Designing a nanobody against a DUF1902 domain-containing protein

How does a binder grip a surface that is both oily and charged? This site on a DUF1902 domain-containing protein from Rhodoferax sp. sets exposed valines and a tryptophan among acidic side chains. Covering the nonpolar groups releases water, but any charge buried along with them needs a new partner.

Target sequence: MYRVGFPGWKIAARAGFPLHLRVAVHHDPEVDVYWATSTDLRGLVVEAKTMDALVNEVQCGIDTLLEDMFPSSAPIQPVTDLRIDRSVCAA

Starting nanobody: QVQLVESGGGLVQAGGSLRLSCAASGITSDFGLTAWYRQDPGKQRALVARINSKGKIQYDDSVKGRFTISRDNAKNTVHLQMNSLKPEDTAVYYCNAIDSDDDKRYWGQGTQVTVSS

Folding the sequences together gives this model.
């Protein structure tokens, strides 16, 4: 699969190549929310109170950003790799 | 170094209005997500409103229709227009931002809002 953000990835996407992207997931214990960003897809920033809701926000955020980048094309649906970074452990 | 500074808090009578502002200092860049949280005495900080860089907005149900969040990307500022204030809106209000470029979540120091009946 071709990585989102790798040089030429937009050409690969338009050609119908399978794509994947990495999403970093964090938990903020002070407000008890999960939040996520992606260095592969600049501008993806979401948060939610549960992991289930976060996964939905990630998917919706990706769809929104890709629709903006590829108007008039069929929906591009990359495989999302959720990577859970170490969070601050609440005492 | 990025710092968020809130302003515009104060004392107001019920039914009144306040406008909170949050300014980013020390930089720059386009925050991917900005928000206002508030903390009632003895409680955890809770979401009031958030807005992303594309203008998608979410409000807590208790403030929907009364509060309006907005952002000015050119000035790196976020605002919360608070109308029809109620005593239960009394809290410390915190500005929050996430920068996708450095993968960090930033908080302001908070501004007190007090709504008297």
């Amino acid at each position: 699969m071709y990585r989102v953000g790798f040089p030429g990835w937009k050409i690969a996407a338009r050609a119908g190549f399978p794509l994947h992207l990495r999403v970093a997931v964090h938990h903020d214990p002070e407000v008890d929310v999960y939040w996520a960003t992606s260095t592969d897809l600049r501008g993806l920033v979401v948060e939610a109170k549960t992991m289930d809701a976060l996964v939905n926000e990630v998917q919706c955020g990706i769809d929104t950003l890709l629709e903006d980048m590829f108007p008039s094309s069929a929906p591009i649906q990359p495989v999302t790799d959720l990577r859970i970074d170490r969070s601050v452990c609440a005492a | 170094q990025v710092q968020l500074v809130e302003s515009g808090g104060g004392l107001v009578q019920a039914g009144g209005s306040l406008r909170l502002s949050c300014a980013a200092s020390g930089i720059t860049s386009d925050f991917g997500l900005t928000a206002w949280y508030r903390q009632d005495p003895g409680k955890q900080r809770a979401l009031v409103a958030r807005i992303n860089s594309k203008g998608k907005i979410q409000y807590d149900d208790s403030v929907k229709g009364r509060f309006t969040i907005s952002r000015d990307n050119a000035k790196n500022t976020v605002h919360l227009q608070m109308n029809s204030l109620k005593p239960e809106d009394t809290a410390v209000y915190y500005c929050n931002a996430i920068d996708s470029d450095d993968d960090k979540r930033y908080w302001g120091q908070g501004t007190q809002v007090t709504v008297s009946s």

All structures and binding outcomes here come from computation, not measurement. Numbering runs sequentially along each chain, without an antibody numbering scheme. Each trial makes replacements in the parent sequence, the best nanobody so far, and is compared with it.

Q: Does K104A make the nanobody a better binder?

A: No, it is predicted to be about the same. In CDR3, lysine and alanine alike only graze the target's Trp35, so the long charged side chain seems to contribute little. The parent sequence stays.

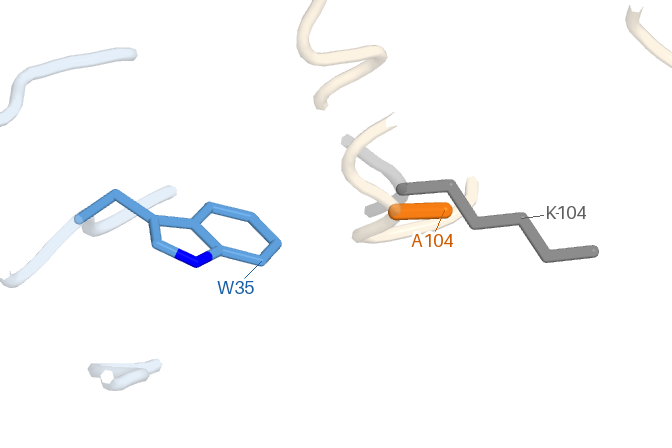
K104A beside the target's Trp35, with the old side chain gray, the new one orange and target residues blue. These views use one predicted model apiece and draw its polar contacts as dashes; the text goes by what most predictions agree on, which may be fewer bonds.

Q: What is the verdict on G32P/I98V?

A: Neutral, by prediction. In CDR1, proline gives up glycine's faint contact with the target's Val45. In CDR3, valine is one carbon smaller than isoleucine yet still rests against the target's Trp35 and Val45, which may explain the tolerance. Neither replacement is kept.

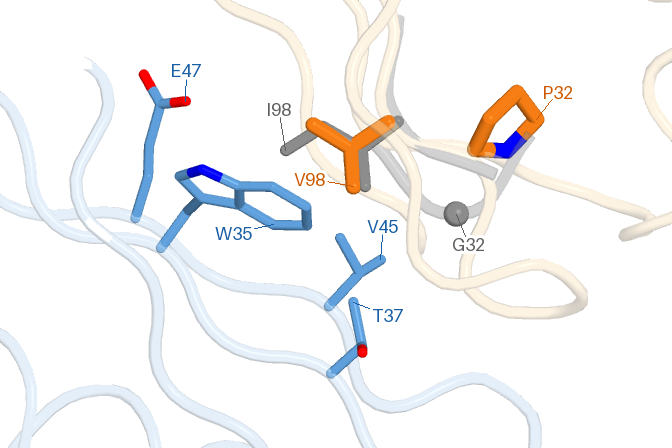
I98V and G32P with the target's Trp35, Thr37, Val45 and Glu47.

Q: Would L33F/I98L be expected to raise or lower binding?

A: Lower it, most likely. The parent's Leu33, in CDR1, lies along the target's strand from Val45 to Glu47, and its Ile98 covers Trp35 and Val45. The variant cannot be placed reliably. A bulkier ring or different branching may fit this patch poorly, but we cannot tell which matters.

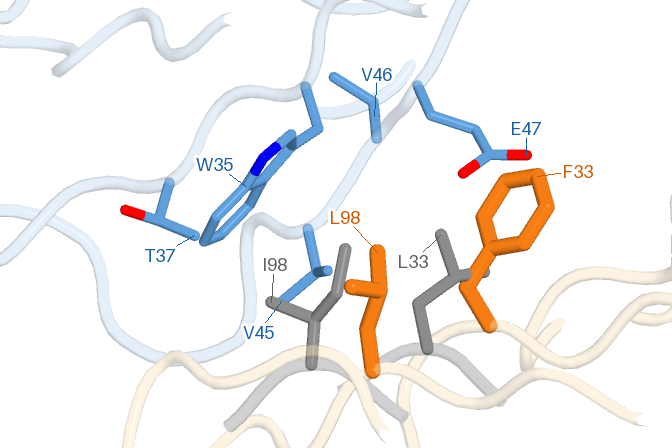
L33F and I98L with the target's Trp35, Thr37, Val45, Val46 and Glu47.

Q: Can the K104Q variant out-bind the parent sequence?

A: No, the prediction is a tie. Glutamine brushes the target's Trp35 as lightly as lysine does, again suggesting an undemanding position. We keep the lysine.

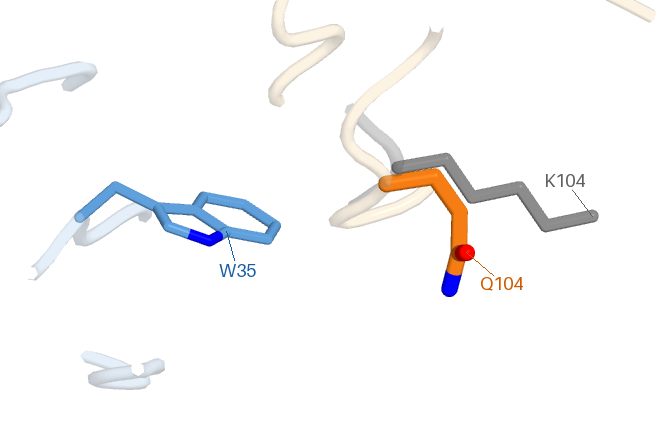
K104Q beside the target's Trp35.

Q: Does S100R/D103Q/K104V/R105W improve the binder?

A: No, predicted binding is far worse, and the model finds no dependable arrangement. In the parent's CDR3, Ser100 and Lys104 make only glancing contacts. Asp103, however, hydrogen-bonds to the target's His26 and Thr37, while Arg105 forms salt bridges with its Asp28 and Glu47. Removing those two charges is a plausible cause, though four simultaneous replacements prevent a firm assignment.

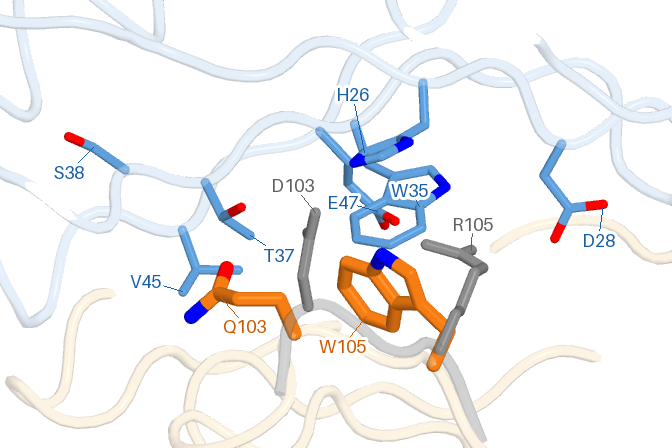
D103Q and R105W overlaid on the parent's pose, with target residues including His26, Asp28, Trp35, Thr37 and Glu47.

Q: How should we judge G32I/R50Y/S100I/R105H?

A: Strongly detrimental in the prediction, with no trustworthy complex to inspect. The parent's Arg50, in CDR2, and Arg105 both pair with the target's Glu47. Tyrosine and mostly neutral histidine are unlikely to balance that charge, and the isoleucines add bulk where small residues skim the surface. Any of these could contribute.

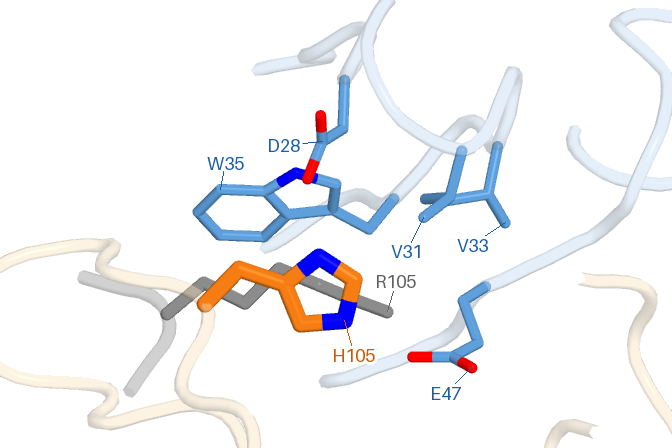
R105H with the target's Asp28, Val31, Val33, Trp35 and Glu47.

Q: Should we expect N52Y/K54R to strengthen or weaken binding?

A: Strengthen it, most likely. In CDR2, Asn52 has no consistent partner, whereas tyrosine lies against the target's Val45 and Val46 and hydrogen-bonds to the Glu47 backbone. Arg54 trades lysine's salt bridge with the target's Asp68 for contact with Thr64 and a hydrogen bond to the Val45 backbone. Engaging this strand probably helps, though the credit cannot be divided. This becomes the parent sequence.

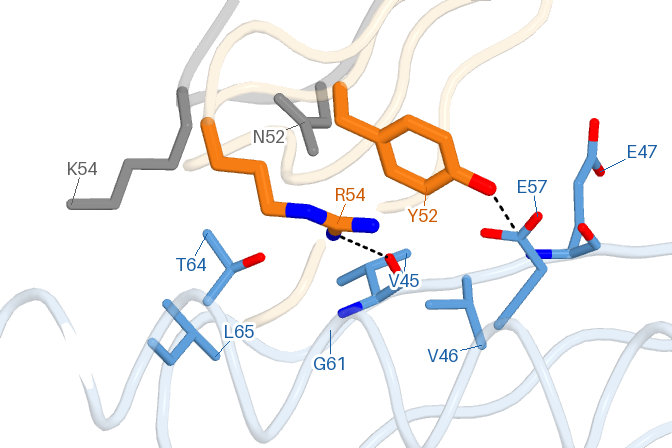
K54R and N52Y with target residues including Val45, Val46, Glu47 and Thr64.

Q: Can F31L/T34M/D102R/K104A outperform the parent sequence?

A: Yes, in the model it can. Positions 31 and 34 in CDR1 and 102 in CDR3 have no steady target contact before or after, and Ala104 still only grazes the target's Trp35. Small contact shifts elsewhere run both ways and do not explain the gain. Loop shape, or added positive charge near an acidic target, might. All four replacements are carried forward.

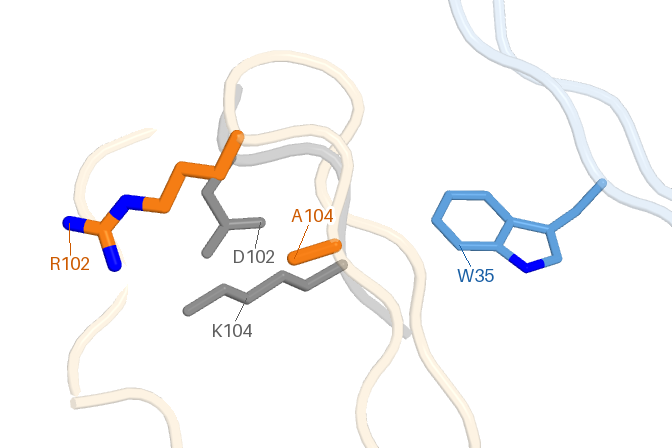
K104A and D102R with the target's Trp35.

Q: Is G32N/Y52R a better binder?

A: No, it is predicted to be worse. Asn32 now rests against the target's Val45, and Arg52 hydrogen-bonds to that residue's backbone. But tyrosine's contacts with Val45, Val46 and Glu47 disappear, as does the salt bridge from the binder's Lys56 to the target's Glu57. These losses may outweigh the gains.

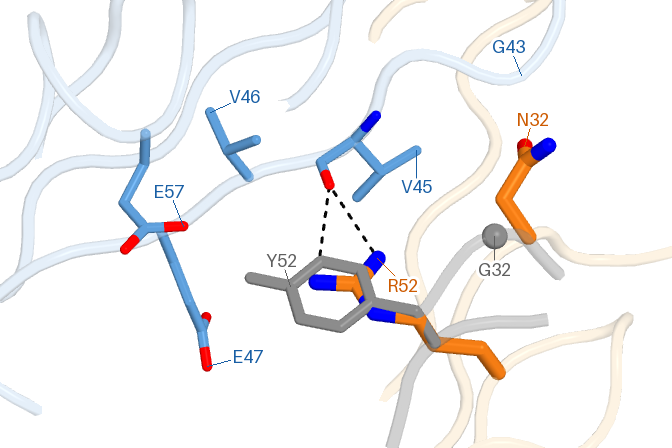
Y52R and G32N with the target's Gly43, Val45, Val46, Glu47 and Glu57.

Q: And the verdict on R50H/I98K/S100H/D101N?

A: Detrimental, as computed. Two salt bridges become hydrogen bonds, from binder position 50 to the target's Glu47 and from 101 to its Arg42. His100 touches the target's Arg42 and Gly43 in place of serine's contact with Thr37. Lys98 pairs with Glu47, but the binder's Arg105 loses its own bridge there. The new charge may simply displace an existing partner while sitting on a nonpolar patch.

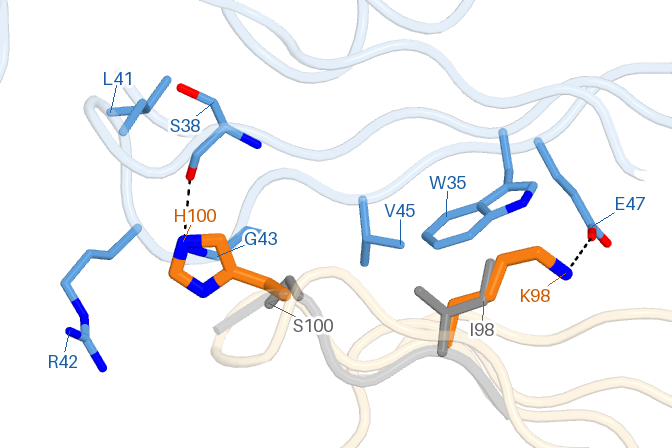
S100H and I98K with target residues including Trp35, Arg42, Gly43, Val45 and Glu47.

Q: Is T28D likely to raise or lower binding?

A: Neither; predicted binding is about unchanged. This CDR1 position makes no lasting contact as threonine or aspartate, so the added charge presumably stays in water. The parent sequence stands.

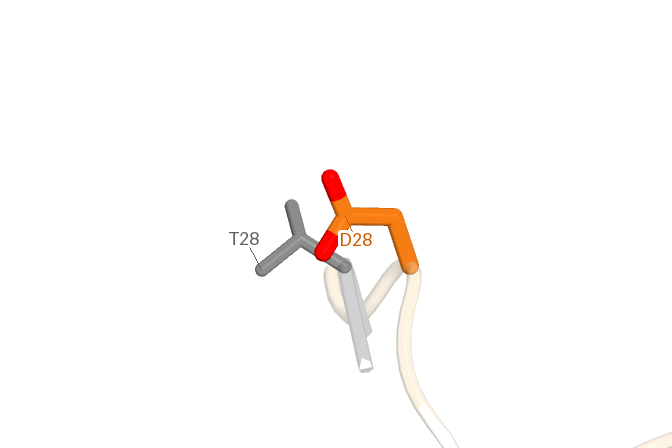
T28D, with no target residue close enough to be drawn.

Q: Can Y52W beat the parent sequence?

A: Yes, it is predicted to. Tryptophan gives up tyrosine's contacts and hydrogen-bonds to the backbone of the target's Val45, while the binder's Leu33 regains contact with Glu47. The rigid indole may place its NH well against the strand. That bond alone seems insufficient, since the Arg52 variant makes one too. Trp52 joins the parent sequence.

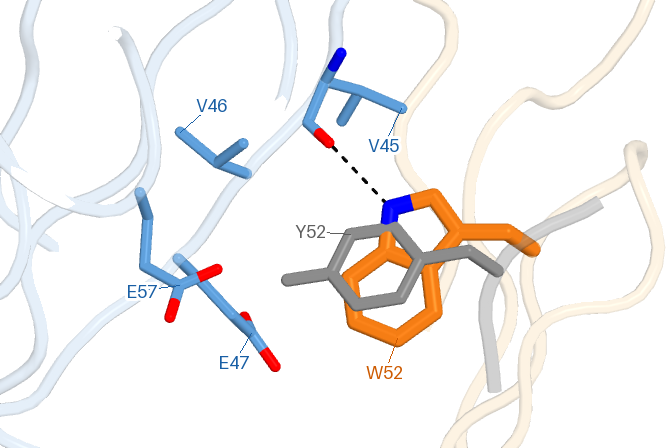
Y52W with the target's Val45, Val46, Glu47 and Glu57.

Q: Does R105L make for a better binder?

A: No, a far worse one by prediction. Leucine still touches the target's Trp35 but cannot form arginine's salt bridges with Asp28 and Glu47. This lone replacement isolates the position, and it suggests that nonpolar contact cannot substitute for a positive charge between two carboxylates.

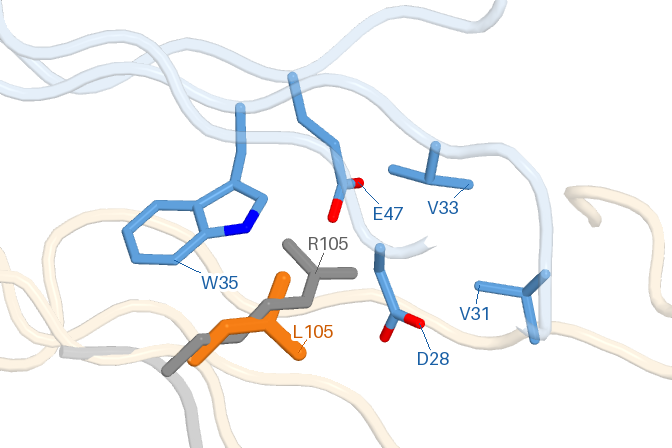
R105L with the target's Asp28, Val31, Val33, Trp35 and Glu47.

Q: What do we make of G32I/R50E/R54N/R105G?

A: It is computed to be severely detrimental, and its placement is uncertain. Besides enlarging Gly32, it removes three arginines that pair with the target's Asp28, Glu47 and Asp68. Among them is Arg54, which in this parent bridges to Asp68 and touches Leu65. Glu50 would probably also repel the target's Glu47.

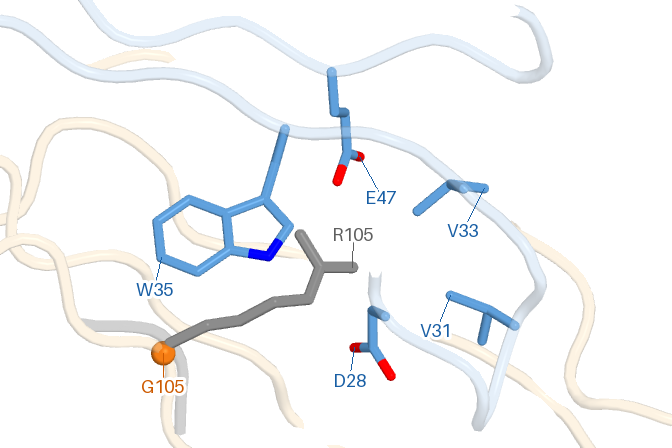
R105G overlaid on the parent's pose, with the target's Asp28, Val31, Val33, Trp35 and Glu47.

Q: Would we expect W52F/D103S to tighten or loosen binding?

A: Loosen it, most likely. Phenylalanine touches the target's Val45 but has no donor for the backbone hydrogen bond. Serine preserves hydrogen bonds to the target's His26 and Thr37, yet loses aspartate's charge and snug fit against His26. Either replacement could be responsible.

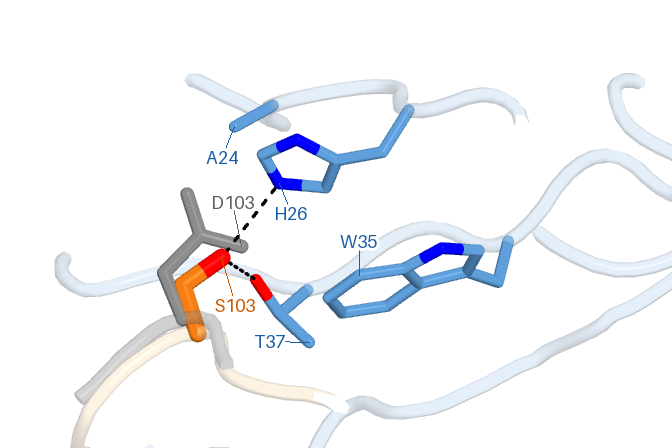
D103S with the target's Ala24, His26, Trp35 and Thr37.

Q: Can L33M/D103E out-bind the parent sequence?

A: No, it falls short in the prediction. Methionine keeps contact with the target's Val45 but not Glu47. Glutamate, one carbon longer than aspartate, leaves the target's His26 and Thr37 for Thr39 and a salt bridge with Arg83. That new bridge apparently does not make up for the losses.

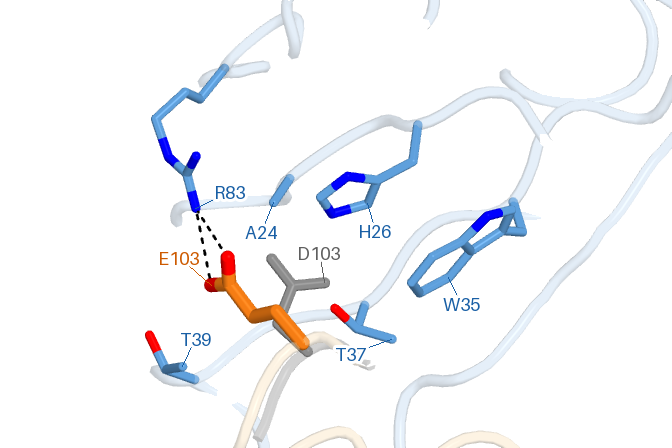
D103E with target residues including His26, Thr37, Thr39 and Arg83.

The best design overall is the Y52W variant, which carries F31L/T34M/N52W/K54R/D102R/K104A relative to the start. Its predicted binding is far better than the starting nanobody's, and its modelled interface is moderately confident.

Final nanobody: QVQLVESGGGLVQAGGSLRLSCAASGITSDLGLMAWYRQDPGKQRALVARIWSRGKIQYDDSVKGRFTISRDNAKNTVHLQMNSLKPEDTAVYYCNAIDSDRDARYWGQGTQVTVSS

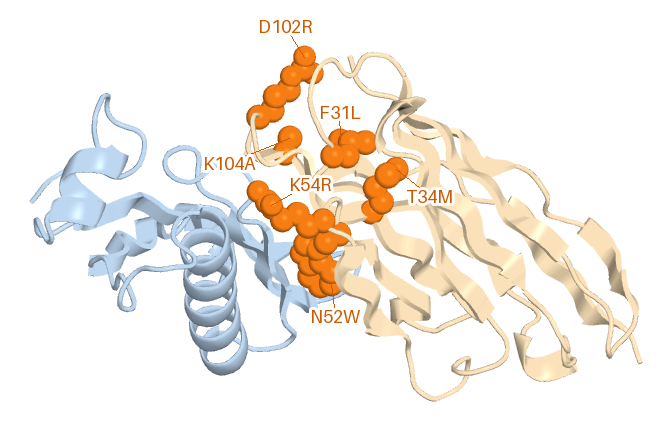
The final complex, with the target pale blue, the binder pale orange and side chains that differ from the start as orange spheres.

What does this target want? The predictions favor positive charges facing its acidic residues. The clearest case is the binder's Arg105, between the target's Asp28 and Glu47, with support from Arg50 at Glu47 and Arg54 at Asp68. They favor moderately sized aliphatic side chains at binder positions 33 and 98, covering the target's Val45 and Trp35, and an aromatic hydrogen-bond donor at 52, with tryptophan the best tried.

The best design also keeps short acidic side chains, Asp101 for the target's Arg42 and Asp103 for its His26 and Thr37, although neither is tested alone. Framework residues Tyr37, Gln44, Arg45 and Trp107, never varied, surround the target's Val31. Binder positions 28 and 104 appear tolerant.

Above all, the predictions argue against removing Arg105. More tentatively, they argue against stripping the charge from position 50, adding one at 98, enlarging 33, or giving up aspartate at 103.